# Designing a nanobody against a bacterial DUF488 domain-containing protein

Target sequence: MIRIKRVYEAPAPDDGPRFLVDRLWPRGLKKEELQLAGWLKEVAPSDALRHWFGHDSAKWEEFCQRYYAELETNSVAWQPLLDMARRQSITLLCSAHDKEHNNAVALRLFLESRIDDGH

Starting nanobody (both chains are numbered sequentially): EVQLVESGGGLVQPGGSLRLSCAASGRIFSILLMGWYRQAPGKGRELVAGIYGEPILIGYADSVKGRFTISRDNAKNTLYLQMNSLRPEDTAVYYCAFDIARGPGDPGYSEEYWGQGTLVTVSS

Predicted structure:
């Protein structure tokens, strides 16, 4: 199971390992407050893709396709995350305000497709 | 100010080994992320290996998996890359990068520090 939380939501015991998947460290939060198993900043969308998307939900489907293309060429950034997710529940952390159309949601869909394919 | 210094590069024949070191100096409160990157001539910089968290979570590029090993010495704030079975395509300038938290009491964000690079040449 891959859970998604905003960095400002309280940690819970059933979160499992917690991973920050944003490129930038969240402002106002110390390392101890996040209880991270890891920070995977290189898994985040490129700055160009993030700027183009501009939080425009009308662009969501194309954002996912372009983001998946970036992920396909950067397995060093996400392969440890996939390996962990195959073994246990994990939580992805992001700072985006839109809970439905953000990089963590897209990343979860990508990882789940690879778990279902047996990779 | 934090400074990163790479060392251990050089000329080696295919199949050989090198060990890269990256020593961090200066005022370091907390290291959040460490990685080795490389840039071959005419190519973009790529992440080769990273240590993403504690307990240790490590990623390797597919092209180096099984041949390269990343490790760290937290007491010395030093990152290592053991490179075995080197190939001509591993020829590149290798850079280390750390993301380091600002000191206690600051609203959190990290600063990214890069070394100057160390050249690795694999050629017969």
């Amino acid at each position: 199971m891959i859970r998604i939380k905003r960095v400002y939501e309280a940690p819970a015991p059933d979160d499992g390992p917690r991973f920050l998947v944003d490129r930038l460290w969240p402002r106002g939060l110390k390392k101890e407050e996040l209880q991270l198993a890891g920070w995977l900043k290189e898994v985040a969308p490129s700055d160009a893709l993030r700027h183009w998307f501009g939080h425009d939900s009308a662009k969501w489907e194309e954002f996912c396709q372009r983001y998946y293309a970036e992920l396909e060429t950067n397995s060093v950034a996400w392969q440890p995350l996939l390996d962990m997710a195959r073994r246990q529940s994990i939580t992805l952390l992001c700072s985006a305000h839109d809970k439905e159309h953000n990089n963590a949601v897209a990343l979860r869909l990508f990882l789940e497709s690879r778990i279902d394919d047996g990779h | 100010e934090v400074q990163l210094v790479e060392s251990g590069g050089g000329l080696v024949q295919p199949g050989g080994s090198l060990r890269l070191s990256c020593a961090a100096s200066g005022r370091i409160f907390s290291i959040l992320l460490m990685g080795w990157y490389r840039q071959a001539p005419g190519k973009g910089r790529e992440l080769v290996a990273g240590i993403y968290g504690e307990p240790i979570l490590i990623g390797y590029a597919d092209s180096v998996k099984g041949r390269f090993t990343i490790s760290r010495d937290n007491a010395k704030n030093t990152l290592y890359l053991q490179m075995n079975s080197l190939r001509p395509e591993d020829t590149a300038v290798y850079y280390c990068a750390f993301d380091i938290a600002r000191g206690p009491g600051d609203p959190g964000y990290s600063e990214e520090y890069w070394g100057q690079g160390t050249l690795v040449t694999v050629s017969s």

All structures and binding effects here are computed, not measured.

## Across the three CDRs

Problem: Consider p.Ser30Trp/p.Tyr52Gln/p.Asp99Gln in the starting nanobody. Does it raise, lower, or preserve predicted binding?

Solution: It raises it. In CDR1, Ser30 hydrogen-bonds to target Lys31, whereas the broad tryptophan ring lies against target Trp25, Lys31, Leu36 and Trp39. In CDR2, Gln52 stays against target Leu40 but exchanges tyrosine's hydrogen bonds to the Trp39 and Val76 backbones for one to Ala77's. In CDR3, position 99 leaves target Trp39 and a salt bridge with Lys41 to hydrogen-bond with Glu42.

Extra nonpolar contact may help, but the pose also shifts, and no single edit can take the credit. This candidate becomes the template, the best design so far, on which further edits are made.

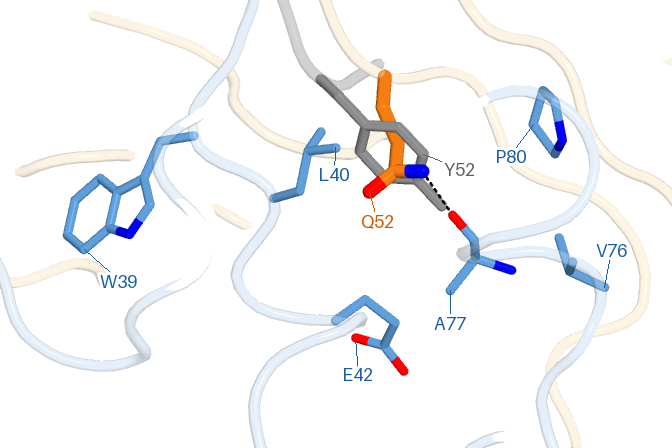
The p.Tyr52Gln site, with the old side chain gray, the new one orange, and target residues including Trp39, Leu40, Val76 and Ala77 blue. The close-ups each come from a single predicted structure, whose polar contacts are dashed; only those that persist from model to model count as bonds in the text.

Problem: True or false: p.Leu57Glu/p.Gly105Gln/p.Tyr109Asn would cost the template some predicted binding.

Solution: True, and the loss is large, with no reliable pose. In the template, CDR2's Leu57 nestles among target Phe19, Leu40, Pro80 and Met84, a greasy setting for a charge. In CDR3, Gly105 makes a backbone hydrogen bond with target Lys31, and Tyr109 grazes target Trp39. Any of the edits could be responsible.

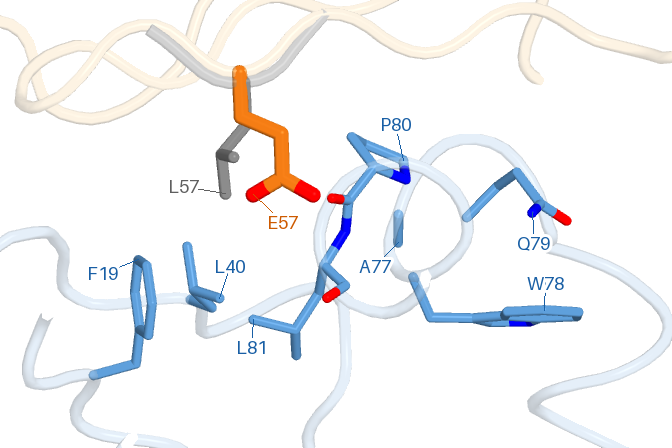
The p.Leu57Glu variant laid onto the template's pose, near target Phe19, Leu40, Pro80 and Leu81.

Problem: Does p.Leu57Pro/p.Gln99Ile/p.Gly105Asp make the nanobody bind better in the model?

Solution: No, it binds far worse and cannot be placed with confidence. Proline lacks leucine's reach, isoleucine cannot make Gln99's hydrogen bond to target Glu42, and aspartate restricts the backbone more than glycine. These possible causes cannot be separated.

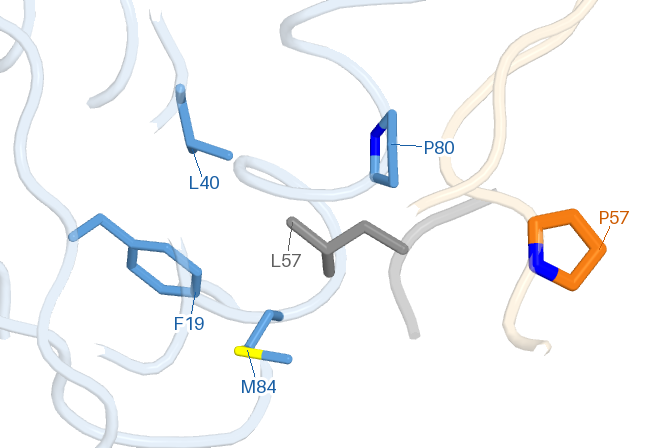
The p.Leu57Pro site with target Phe19, Leu40, Pro80 and Met84.

## CDR3 and the surface around target Trp39

Problem: Consider p.Ala101Gln, in CDR3. Does predicted binding rise, fall, or hold?

Solution: It falls sharply. Both side chains only brush target Trp39, while binder Leu32 loses contact with target Lys41. So small a change hardly explains so large a drop.

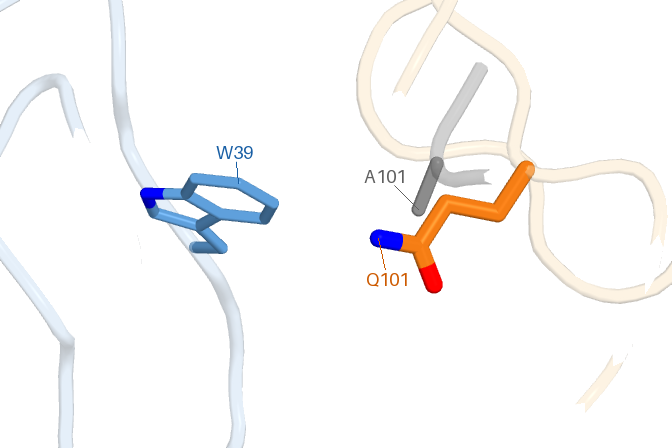
The p.Ala101Gln site beside target Trp39.

Problem: True or false: p.Ala101Ile would weaken modelled binding.

Solution: True, though less than glutamine does. Isoleucine, too, only skims target Trp39, so the contacts offer no explanation. Since polar and nonpolar replacements both lose, the position may favor a small side chain.

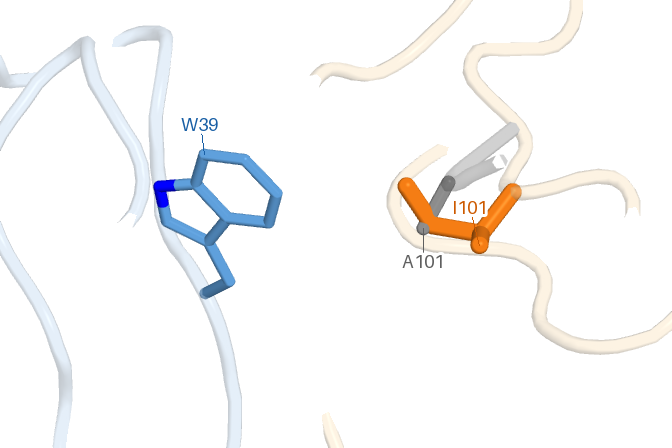
The p.Ala101Ile site beside target Trp39.

Problem: Is p.Leu33Arg/p.Leu57Ala/p.Gln99Glu predicted to improve binding?

Solution: No, binding is far worse, and no dependable pose emerges. CDR1's Leu33 lightly touches target Glu42, so arginine might offer a charge partner. However, glutamate at 99 could repel that same Glu42, and alanine removes most of Leu57's nonpolar surface. The blame cannot be divided.

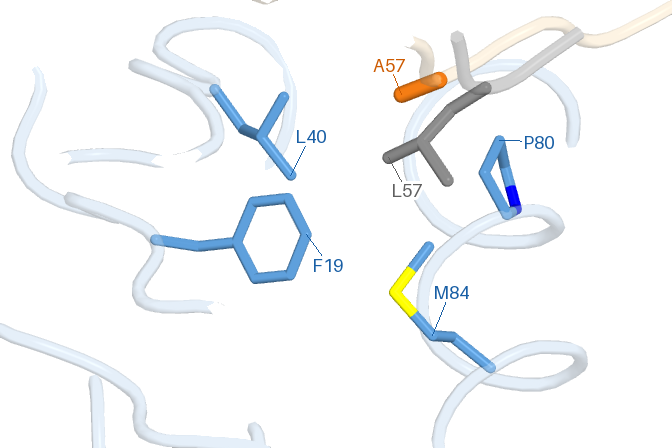
The p.Leu57Ala site with target Phe19, Leu40, Pro80 and Met84.

Problem: Consider p.Ala101Asp/p.Pro104Asp/p.Ser110His, all in CDR3. What happens to predicted binding?

Solution: It drops steeply, leaving the pose uncertain. In the template, Ala101 grazes target Trp39, Pro104 has no lasting contact, and Ser110 hydrogen-bonds to target Lys41. Added charges, a loosened loop or loss of that bond could each contribute. Trp30, Gln52 and Gln99 remain the only edits carried forward.

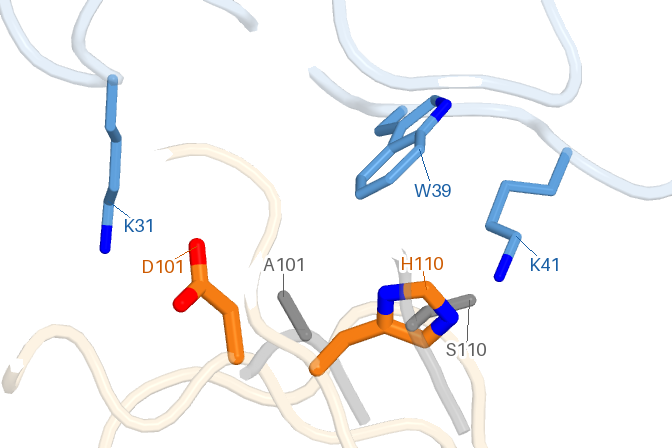
The p.Ser110His and p.Ala101Asp sites with target Lys31, Trp39 and Lys41.

## The edge of CDR1

Problem: True or false: p.Phe29Ser would cost the nanobody predicted binding.

Solution: False; it gains binding and becomes the template. Phe29 only brushes target Lys31, and serine makes no persistent contact, so the contacts do not explain the gain. Removing a little-used aromatic ring may help the loop settle.

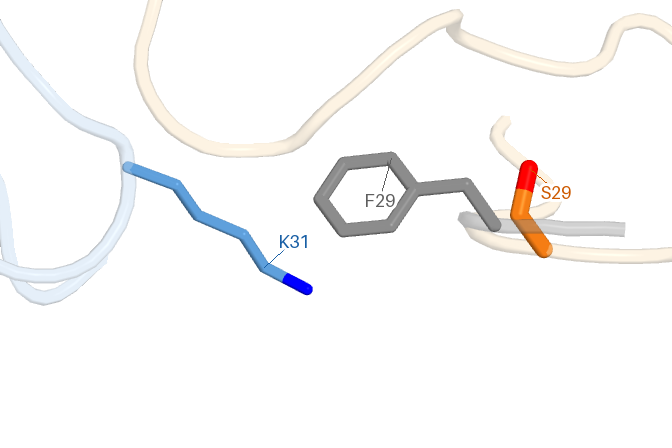
The p.Phe29Ser site near target Lys31.

## CDR2 and the surface around target Phe19

Problem: Does p.Pro55Ile, in CDR2, improve computed binding?

Solution: No, binding stays about the same, and the template keeps proline. Pro55 just reaches target Ala37. Isoleucine rests against target Pro17, Phe19, Ala37 and Met84 and, having the backbone NH that proline lacks, can hydrogen-bond to Ala37's backbone. Binder Glu54 also settles against Ala37, but binder Leu57 loses target Met84, which may offset the gains.

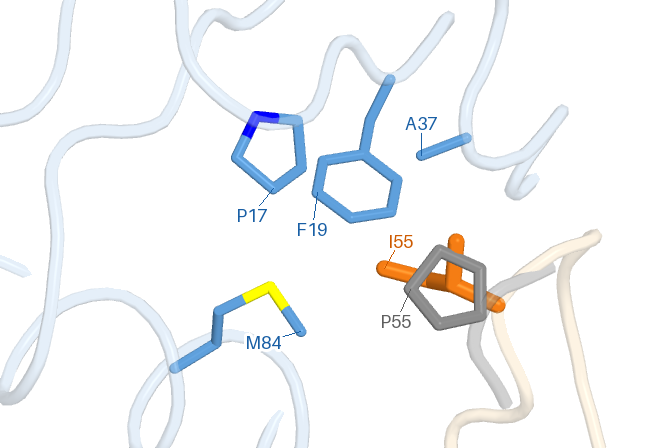
The p.Pro55Ile site with target Pro17, Phe19, Ala37 and Met84.

Problem: Consider p.Gly50Met/p.Pro55Ile/p.Ile56Gly, all in CDR2. Is predicted binding raised, lowered, or preserved?

Solution: It is raised, and all three edits enter the template. Where Gly50 scarcely meets target Val76, methionine lies against Val76 and Ala77. Ile55 makes the same contacts as before, and position 56 has no stable contact with either residue. Binder Glu54 gains a salt bridge to target Lys31, and binder Leu57 adds target Leu81 while keeping Met84.

Because Ile55 alone is neutral, the gain probably needs methionine's packing, glycine's flexibility, or their combination with it.

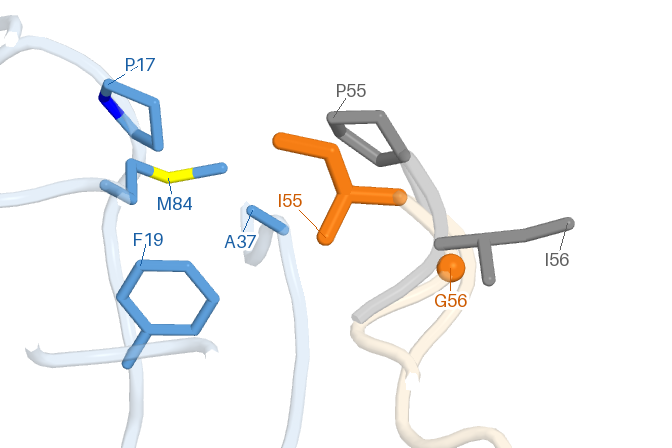
The p.Pro55Ile and p.Ile56Gly sites with target Pro17, Phe19, Ala37 and Met84.

## The surface around target Trp25 and Lys31

Problem: True or false: p.Trp30Asp/p.Gln52Asn/p.Ala101Ile would reduce modelled binding.

Solution: True, by a wide margin. Asp30 trades tryptophan's packing for a salt bridge with target Lys31. The shorter Asn52 keeps target Leu40 but loses the bond to Ala77's backbone, while Ile101 now presses on target Trp39. Binder Ile55 and Leu57 lose target Pro17 and Leu81, respectively. This candidate cannot tell us which edit matters most.

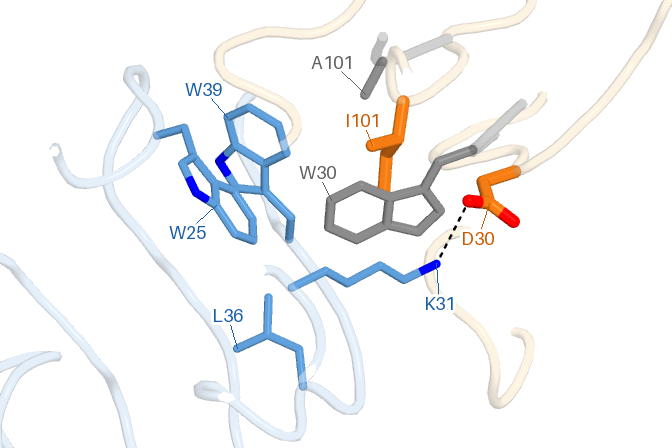
The p.Trp30Asp and p.Ala101Ile sites with target Trp25, Lys31, Leu36 and Trp39.

Problem: Does p.Trp30Asp alone strengthen predicted binding?

Solution: No, this edit suffices for a large loss. The salt bridge to target Lys31 forms again, but the ring's packing against Trp25, Lys31, Leu36 and Trp39 disappears, and binder Leu57 loses target Leu81. A charge pair, which must compete with water, apparently cannot replace that broad nonpolar contact.

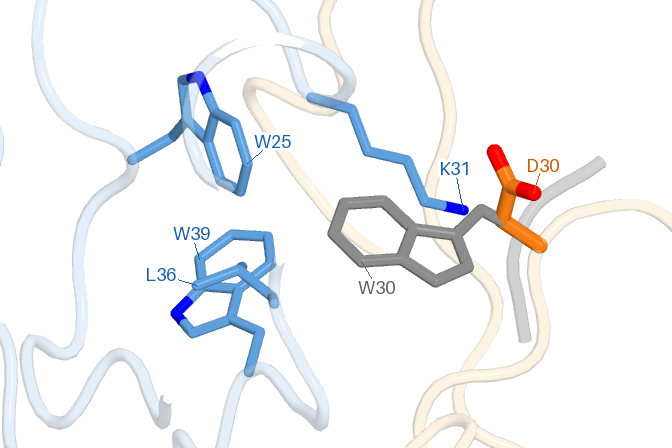
The p.Trp30Asp site with target Trp25, Lys31, Leu36 and Trp39.

## CDR2 between the target's loops and helices

Problem: Consider p.Leu57Ile. Does predicted binding go up, go down, or stay level?

Solution: It goes down. Isoleucine keeps target Phe19, Leu40 and Pro80 but misses Leu81 and Met84, although binder Glu54 gains contact with target Ala37. The isomers are similarly greasy, so shape probably matters: leucine branches farther from the backbone and seems to fit this helix better.

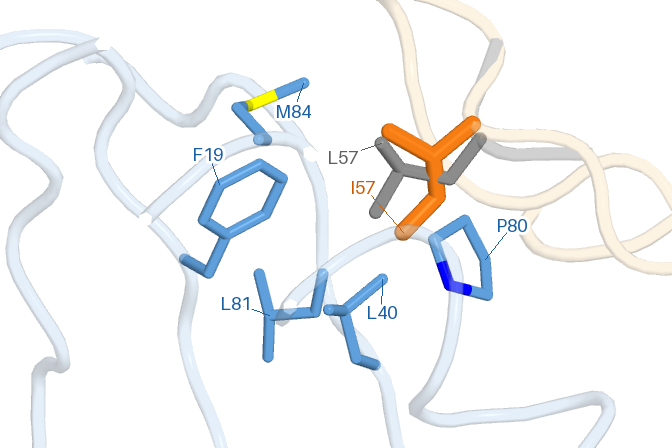
The p.Leu57Ile site with target Phe19, Leu40, Pro80, Leu81 and Met84.

Problem: True or false: p.Gln52Ser/p.Glu54Ile/p.Pro107Ile would sacrifice computed binding.

Solution: True, a great deal of it. Ser52 hydrogen-bonds to target Glu42 but leaves Leu40 and Ala77. Ile54 keeps the backbone bond to target Ala37 and packs there, but forfeits the Lys31 salt bridge. In CDR3, Ile107 adds target Trp39 to proline's contact with Trp25. Meanwhile, binder Ile55 loses target Pro17, and binder Leu57 loses target Leu81 and Met84. CDR2 seems less well seated, though no edit is isolated.

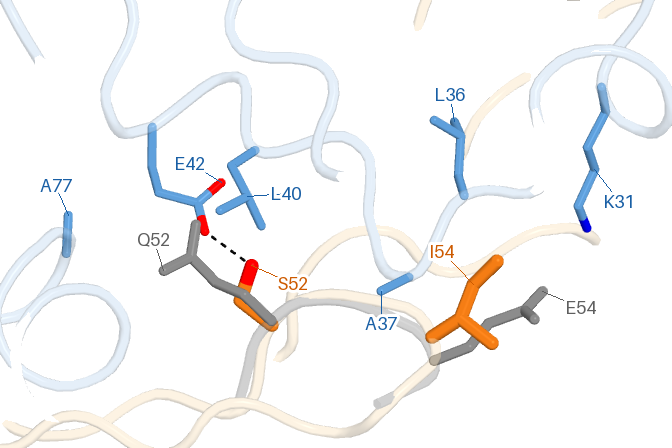
The p.Glu54Ile and p.Gln52Ser sites with target Lys31, Ala37, Leu40, Glu42 and Ala77.

Problem: Is the nanobody expected to bind better with p.Ile55Asp?

Solution: No, it binds worse. Isoleucine's packing and backbone bond give way to a glancing contact with target Ala37. Binder Glu54 gains packing on Ala37, but binder Leu57 loses target Leu81 and Met84. Proline does as well as isoleucine in an earlier template with little contact, so the cost may lie in placing a charge by this nonpolar patch and unsettling Leu57.

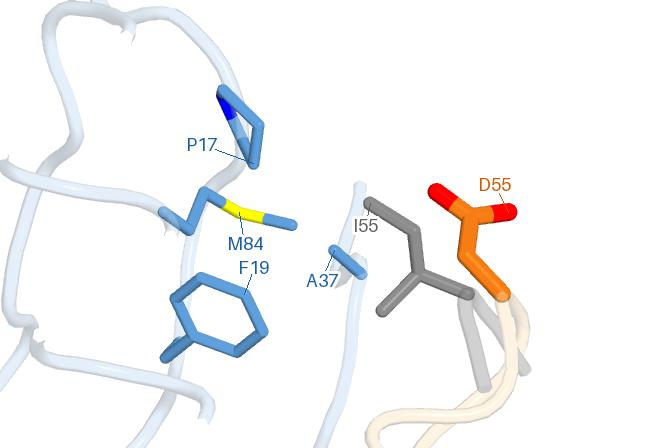
The p.Ile55Asp site with target Pro17, Phe19, Ala37 and Met84.

## The whole interface

The best design carries p.Phe29Ser/p.Ser30Trp/p.Gly50Met/p.Tyr52Gln/p.Pro55Ile/p.Ile56Gly/p.Asp99Gln. It has a confidently modelled interface and is predicted to bind far better than the starting nanobody.

Its sequence: EVQLVESGGGLVQPGGSLRLSCAASGRISWILLMGWYRQAPGKGRELVAMIQGEIGLIGYADSVKGRFTISRDNAKNTLYLQMNSLRPEDTAVYYCAFQIARGPGDPGYSEEYWGQGTLVTVSS

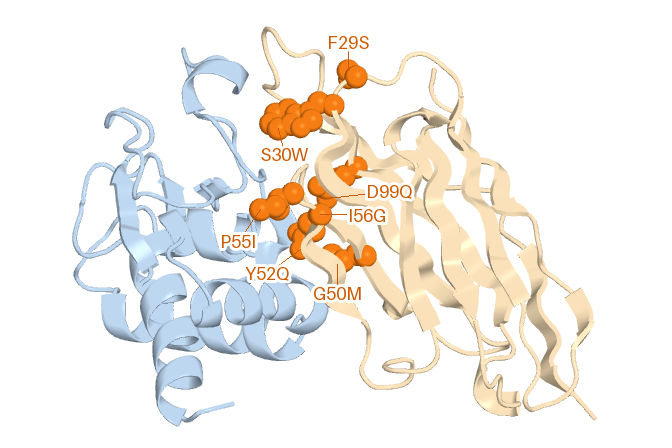
The final complex, with the target pale blue, the binder pale orange, and side chains that differ from the start as orange spheres.

The predictions favor two nonpolar anchors on the binder: a large aromatic at 30, covering target Trp25, Lys31, Leu36 and Trp39, and leucine at 57, among target Phe19, Leu40, Pro80, Leu81 and Met84. Binder Ile55 and Met50 extend the packing toward target Pro17 and Val76, though their benefit appears only together with Gly56.

Around these anchors, the favored design pairs binder Gln52 with the target's Ala77 backbone, Glu54 with target Lys31, Gln99 with target Glu42, and Ser110 with target Lys41. None of these polar side chains is tested alone. Serine is preferred to phenylalanine at binder position 29, and alanine to larger residues at 101.

The predictions argue against aspartate at binder positions 30 and 55, even where it gains a salt bridge, and against changes that draw binder Leu57 away from the target helix bearing Leu81 and Met84.